# Reading a minibinder's interface with ribosomal protein uL24

The starting design is a helical minibinder of 87 residues that lies across the strands and loops of its target, uL24, a protein of the bacterial large ribosomal subunit. Every verdict on binding comes from a predicted interface, so structures and outcomes alike are computed, not measured.

Target sequence: MRIHRGDMVQVMAGKDKGKKGKVLATHAADNRLVVEGVGIATCHIKKQGTTPGQIIKIEKPIHASNVMILDPESGKPTRIGIKMEGTKKVRVAKKSGKTL

Starting binder sequence: GREAREIARSLRRELRGIDNWEDLLRRFVRKAIEVLEDEDVRREAKELLEKYENLSADHLIELLAGLMVARKDREAYERAVRYVRRQ

Predicted structure:
Amino acid sequence: MRIHRGDMVQVMAGKDKGKKGKVLATHAADNRLVVEGVGIATCHIKKQGTTPGQIIKIEKPIHASNVMILDPESGKPTRIGIKMEGTKKVRVAKKSGKTL
Amino acid sequence: GREAREIARSLRRELRGIDNWEDLLRRFVRKAIEVLEDEDVRREAKELLEKYENLSADHLIELLAGLMVARKDREAYERAVRYVRRQ
């Protein structure tokens, strides 16, 4: 997976479109990730009588196709490129060439 | 209780397969502790989280579910605490 824990991303589609946040966790096999402040859902229990609803909200996983990494220089969404630094590959923002 | 089990099931469904989900679950438990009004529950849960550095996802899920219902179902919360203490 090209997006790693700790990356800053922006949501590109859906109800959270435009929100930015830090990647908290990933699931590479399913191409899903958890972004701080994005995908907020209440863990649901059905109300019973006058009992109030849920008090805790969590970030549920979203699909990585719905986000783009942010360019560290401009702060805008960018595609991820790969450059060689010596013998190792590093991820870079394609627009700026900055290392991610 | 039933509510705690439903929450635990939902958490497992929503978070299934997340790499290193223990760290994410610890974050969720901390957030739950921060919003609780019952100071005794907050203190106890915080102490558990600090005492047990390597709680499994199952322990964290049960603790989180217990915290979320503690106001209405103190016994479910207490069962979650006992489960965590047995590890």

Leu15, in the binder's first helix, rests on target Pro61. In the following loop, Ile18 meets target Ala25, His27 and Pro61, while Asp19 forms a backbone hydrogen bond with target Thr26. The second helix lays Leu24, Phe28 and Ala32 on hydrophobic strand residues, and Met68 reaches the target from the fourth helix. Each mutant is compared with the best design so far, called the reference.

## Glycine 17 to threonine

Is the glycine 17 to threonine mutant predicted to bind more strongly? No, it appears to bind more weakly. Gly17, in the binder's loop, only grazes target His27, and the mutant cannot be placed reliably. Threonine branches close to the backbone and may resist a turn that glycine takes easily.

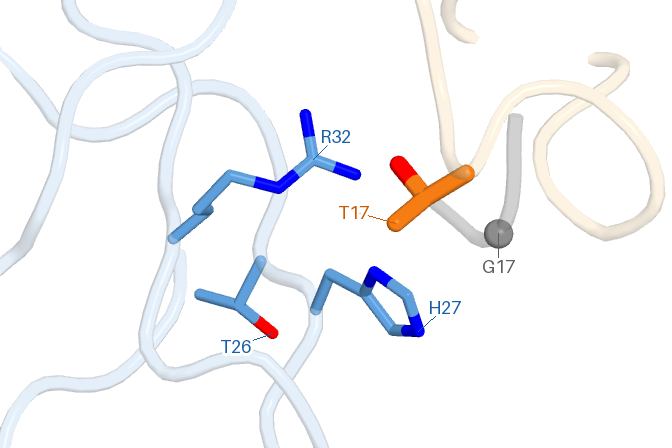
Glycine 17 to threonine, overlaid on the reference pose, with the old residue gray, the new one orange, and target Thr26, His27 and Arg32 blue. Throughout, dashed lines are the polar contacts of just the one model drawn; a bond that most other predictions lack is treated as absent in the text.

## Leucine 11 to phenylalanine and methionine 68 to glutamine

How does leucine 11 to phenylalanine with methionine 68 to glutamine rate? Most likely harmful, by prediction. Leu11, in the first helix, brushes target Ile58, while Met68 lies against target Cys43 and Ile56. No dependable pose emerges. Polar glutamine may suit that greasy patch poorly, but the larger ring could also be responsible.

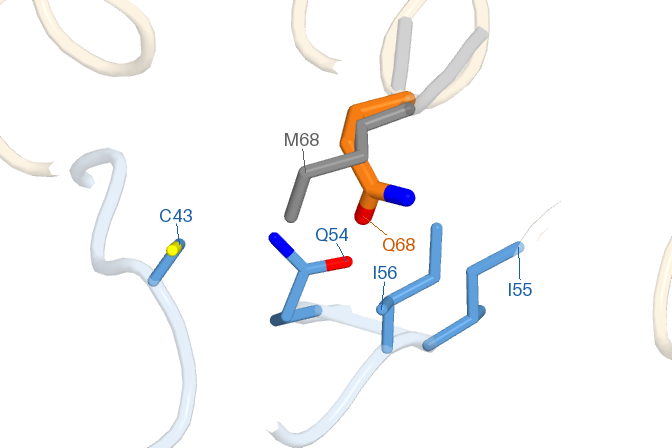
Methionine 68 to glutamine, overlaid on the reference pose beside target Cys43 and Ile56.

## Phenylalanine 28 to glutamine and alanine 32 to glycine

Does phenylalanine 28 to glutamine with alanine 32 to glycine enhance affinity, reduce it or leave it alone? It reduces predicted affinity. The original second-helix residues cover target Ile58 and Ile56, respectively. The mutant's placement is uncertain, but both substitutions remove nonpolar surface, and glycine may also loosen the helix.

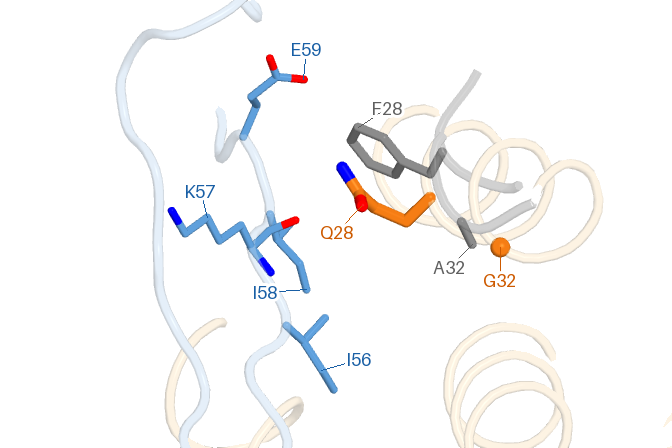
Phenylalanine 28 to glutamine and alanine 32 to glycine, with target Ile56 through Glu59.

## Glutamate 14 to tryptophan and isoleucine 18 to asparagine

Does glutamate 14 to tryptophan with isoleucine 18 to asparagine help or harm? It harms modelled binding. Glu14, in the first helix, skims target Arg32, Lys60 and Pro61, while Ile18 sits against the target. Without a trustworthy new pose, we can only suspect that asparagine is too polar for its site or tryptophan too bulky.

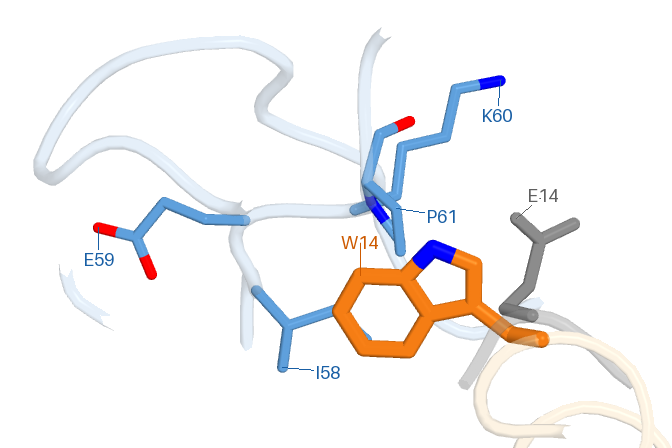
Glutamate 14 to tryptophan, overlaid on the reference pose near target Lys60 and Pro61.

## Glutamate 3 to arginine and lysine 31 to glutamate

Should we expect stronger binding from glutamate 3 to arginine with lysine 31 to glutamate? No, the prediction is weaker binding. Glu3, in the first helix, has no steady partner, and Lys31, in the second, lightly touches target Lys57 and Glu59. The mutant finds no convincing pose. Target Glu59 might repel the new glutamate, but such faint contacts explain little.

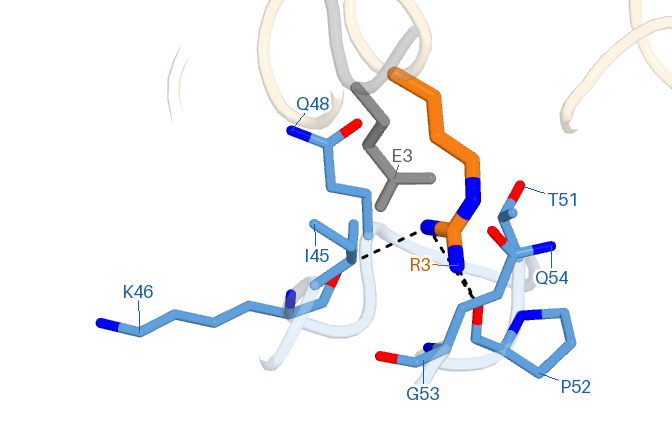
Glutamate 3 to arginine, with target Lys46, Gln48 and Gln54.

## Isoleucine 18 to methionine and asparagine 20 to glycine

How would you rate isoleucine 18 to methionine with asparagine 20 to glycine? Highly beneficial, the prediction suggests. Met18 keeps the contacts with target Ala25, His27 and Pro61 and adds Thr26, Leu33 and Val34. Its long, flexible chain seems to reach where isoleucine cannot.

Binder Asn20 only grazes target Arg5; Gly20 does likewise and also brushes target Leu24 and Ala25. Meanwhile, binder Asp19 settles against that arginine. The credit cannot be divided between the substitutions, and both enter the new reference.

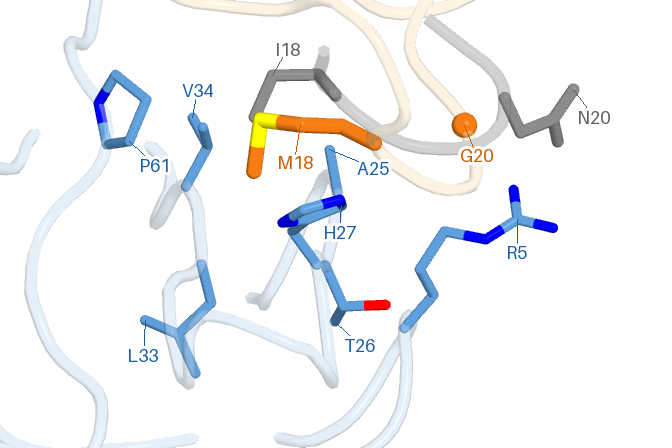
Isoleucine 18 to methionine and asparagine 20 to glycine, with target Arg5, Ala25, His27, Leu33, Val34 and Pro61.

## Methionine 18 to leucine

Is methionine 18 to leucine enhancing, reducing or neutral? It sharply reduces computed affinity, and no reliable pose remains. Leucine is also hydrophobic, but shorter and forked. The pocket reaching to target Leu33 and Val34 therefore seems to select for shape as well as greasiness.

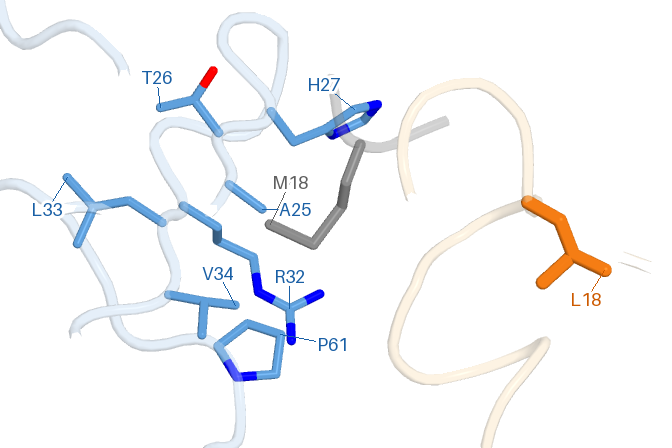
Methionine 18 to leucine, overlaid on the reference pose among target Ala25, His27, Leu33, Val34 and Pro61.

## Glycine 17 to asparagine

Does glycine 17 to asparagine help or harm? Neither, really, in the prediction, so Gly17 stays. Both residues skim target Thr26 and His27, and a new salt bridge from binder Glu14 to target Lys60 brings no evident gain. Asparagine adopts glycine-like turns more readily than threonine, which may explain their different outcomes, though their references also differ.

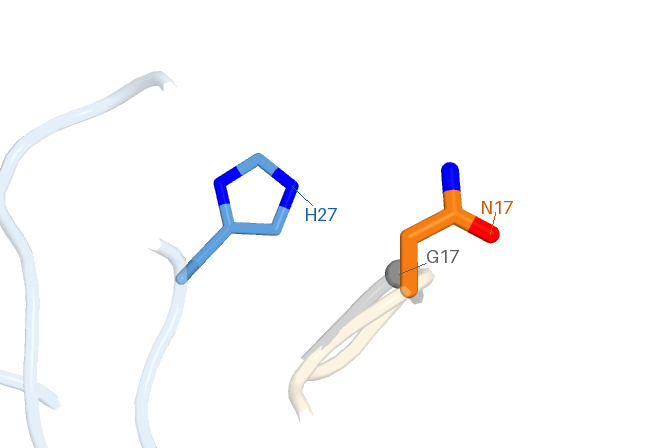
Glycine 17 to asparagine, beside target His27.

## Glycine 20 to tyrosine

Is the glycine 20 to tyrosine mutant predicted to bind more strongly? No, it appears far weaker. Tyrosine leans on target Arg5, which glycine hardly reaches, but binder Asp19 loses its own packing there. The ring may be displacing a more useful neighbour, so an added contact need not be a gain.

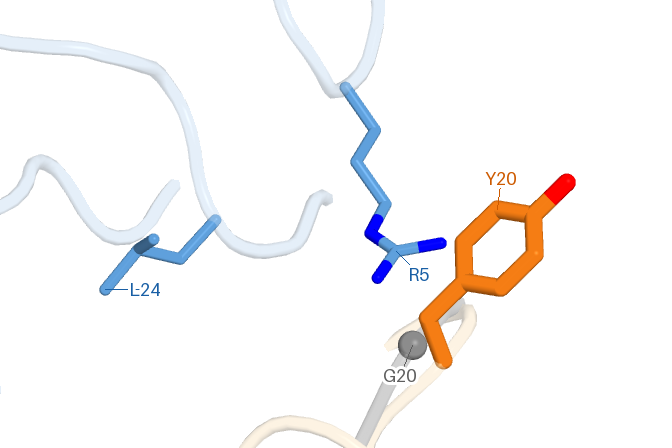
Glycine 20 to tyrosine, with target Arg5 and Leu24.

## Leucine 15 to valine and alanine 32 to lysine

What rating suits leucine 15 to valine with alanine 32 to lysine? Very harmful to predicted binding. In the reference, Leu15 rests on target Pro61 and Ala32 just reaches target Ile56; the mutant's position is unresolved. Valine may fall short of the proline, or charged lysine may sit badly beside the isoleucine.

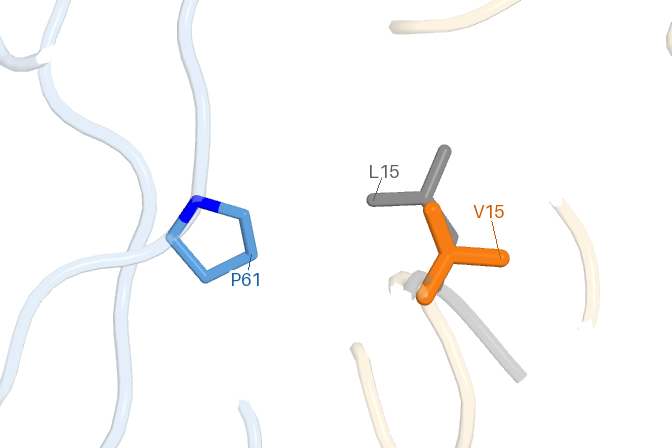
Leucine 15 to valine, overlaid on the reference pose beside target Pro61.

## Leucine 15 to glutamate and leucine 24 to phenylalanine

Does leucine 15 to glutamate with leucine 24 to phenylalanine raise, lower or preserve affinity? It greatly lowers predicted affinity and leaves no credible pose. Glutamate would put a charge where leucine meets target Pro61. Binder Leu24 fits against the target's own Leu24 and Val34, where a ring might be cramped. Either could explain the loss.

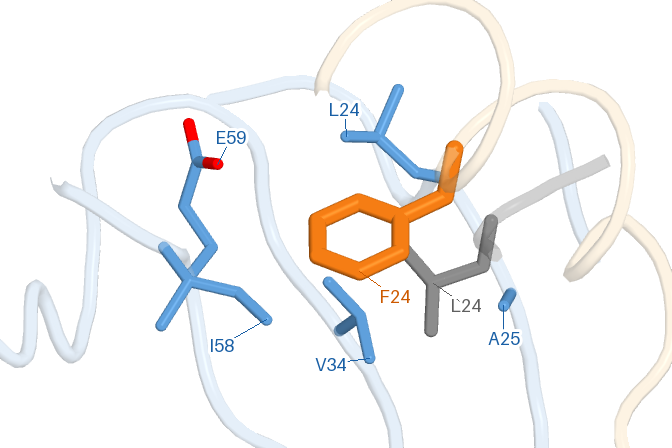
Binder leucine 24 to phenylalanine, with target Leu24, Val34 and Ile58.

## Aspartate 19 to arginine and alanine 32 to glutamine

Does aspartate 19 to arginine with alanine 32 to glutamine help or hurt? It badly hurts modelled binding, and the binder sits differently. Asp19's salt bridge to target Arg5 and backbone bond to target Thr26 give way to a glancing touch on target His27. Gln32 has no steady contact, losing alanine's brush with target Ile56. Repulsion between the arginines is a plausible contributor.

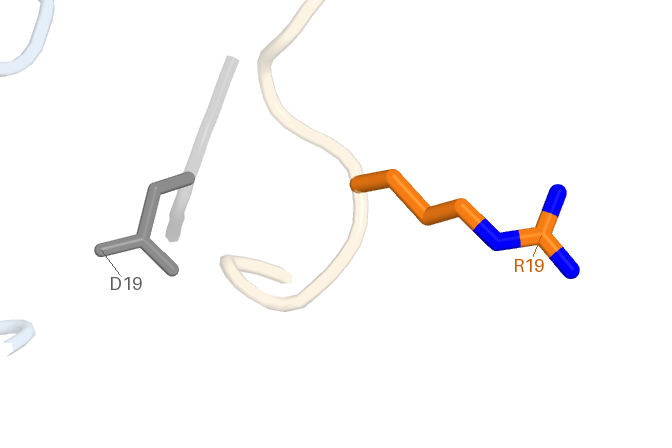
Aspartate 19 to arginine, with the reference binder overlaid on the mutant's pose and no target residue near enough to draw.

## Leucine 15 to proline and methionine 18 to glutamine

Is leucine 15 to proline with methionine 18 to glutamine expected to strengthen binding? No, predicted binding is far weaker, with no secure placement. Both original residues lie against target Pro61. Proline may distort the binder's first helix, while glutamine would bring a polar tip into methionine's largely nonpolar pocket.

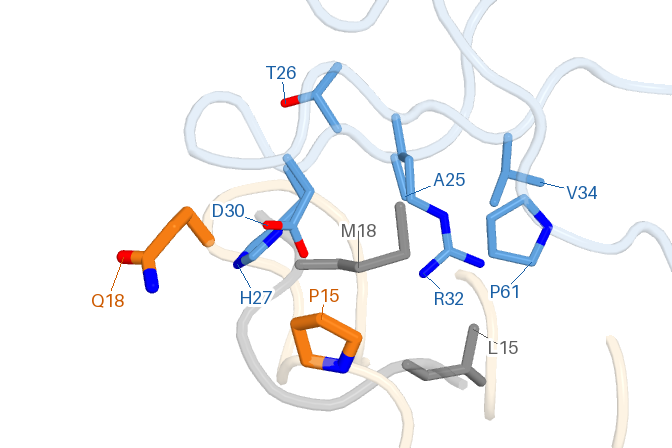
Leucine 15 to proline and methionine 18 to glutamine, overlaid on the reference pose near target Ala25, His27, Val34 and Pro61.

## Leucine 15 to tyrosine

How does leucine 15 to tyrosine rate? Most likely beneficial, as computed. Tyrosine preserves the packing against target Pro61 and adds a hydrogen bond to the backbone of target Glu59. Aromatic rings sit well on proline, and the hydroxyl probably supplies an extra anchor. Tyr15 joins the reference.

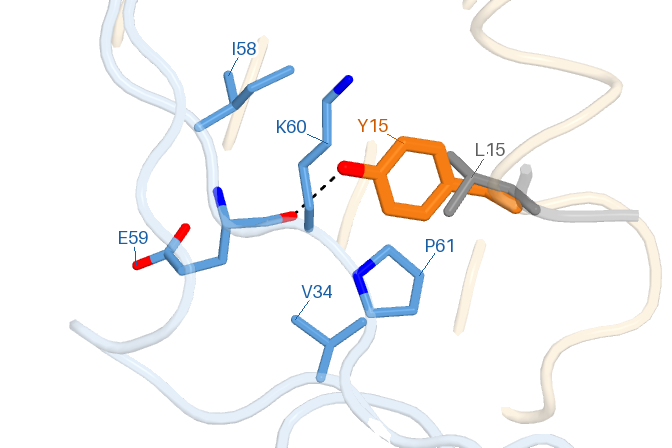
Leucine 15 to tyrosine, with target Glu59, Lys60 and Pro61.

## Aspartate 19 to histidine

Would you class aspartate 19 to histidine as enhancing, reducing or neutral? Neutral for predicted affinity, so Asp19 stays. Histidine gives up the salt bridge but still lies against target Arg5 and keeps the backbone bond to target Thr26. The negative charge thus seems dispensable when those contacts survive.

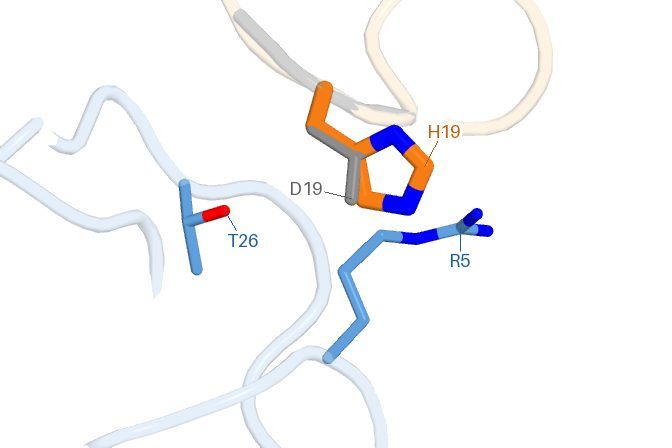
Aspartate 19 to histidine, with target Arg5 and Thr26.

## Tyrosine 15 to methionine and aspartate 19 to threonine

Does tyrosine 15 to methionine with aspartate 19 to threonine help or harm? It greatly harms predicted binding. Met15 loses hold of target Glu59 and Pro61, and Thr19 keeps the bond to target Thr26 but leaves target Arg5. Binder Met18 also loses target Thr26 and Leu33, and binder Glu14 loses target Pro61. The whole region seems to loosen, despite a new contact between binder Lys72 and target Gln48.

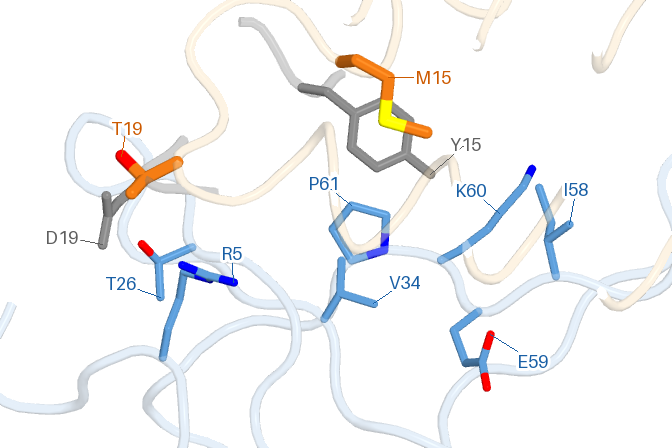
Tyrosine 15 to methionine and aspartate 19 to threonine, with target Arg5, Thr26, Glu59 and Pro61.

## Lysine 31 to arginine and arginine 71 to glycine

Is lysine 31 to arginine with arginine 71 to glycine predicted to strengthen binding? Yes, it appears to, and both are kept. In this reference, Lys31 bonds to the backbone of target Lys57 and forms a salt bridge with target Glu59. Arginine does both and also lies against target Ile56.

In the fourth helix, Gly71 gives up arginine's contacts with target Thr51, Pro52 and Gln54, only brushing Lys46 and Gln48. Binder Val35 and Glu37 now engage target Gln54, perhaps using the freed space. Binder Arg27 and Met68 lose some contacts, so the gain may reflect a broader rearrangement, attributable to neither substitution alone.

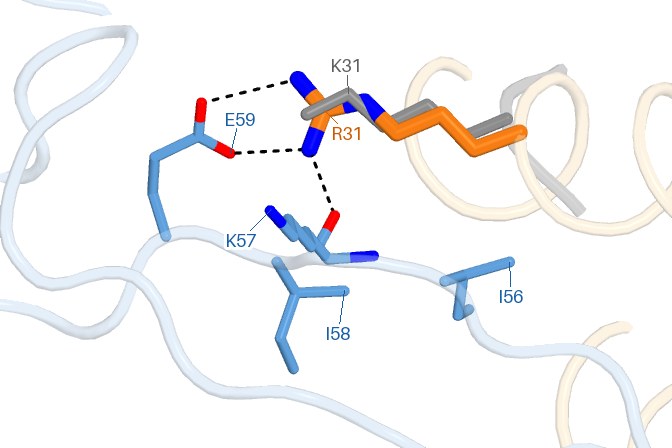
Lysine 31 to arginine, with target Ile56 through Glu59.

## The resulting design and what uL24 asks of a binder

The best design overall carries Tyr15, Met18, Gly20, Arg31 and Gly71. Its interface is confidently modelled, and it is predicted to bind far better than the start.

Final binder sequence: GREAREIARSLRREYRGMDGWEDLLRRFVRRAIEVLEDEDVRREAKELLEKYENLSADHLIELLAGLMVAGKDREAYERAVRYVRRQ

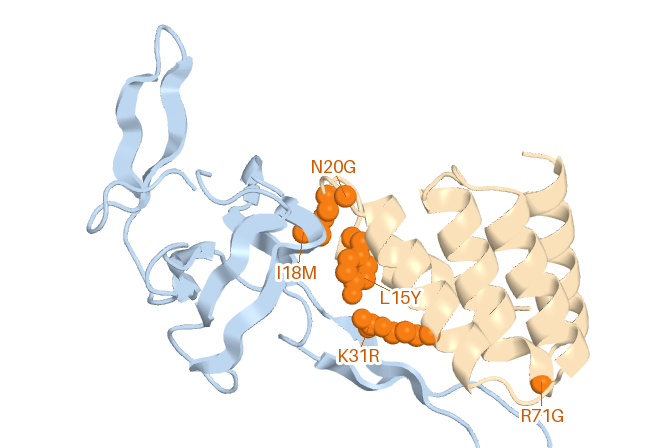
The whole final complex, with the target pale blue, the binder pale orange and side chains that differ from the start as orange spheres.

So what does this target want? The predictions favor a closely fitted first helix and loop: tyrosine at binder position 15 to span target Pro61 and the Glu59 backbone, flexible methionine at 18 to reach target Leu33 and Val34, and glycine at 20. Position 19 accepts aspartate or histidine, both touching target Arg5 and bonding to the Thr26 backbone.

Along the target's strands, the favored designs keep the binder's nonpolar Leu24, Phe28, Ala32 and Met68, although none is tested alone. Arginine at 31, facing target Glu59, is favored together with glycine at 71.

The clearest predicted liabilities in the binder are threonine at 17, leucine at 18 and bulky tyrosine at 20. Less directly, the paired substitutions argue against placing like charges beside target Arg5 or Glu59, putting proline in the first helix, or trading hydrophobic contacts for strongly polar side chains.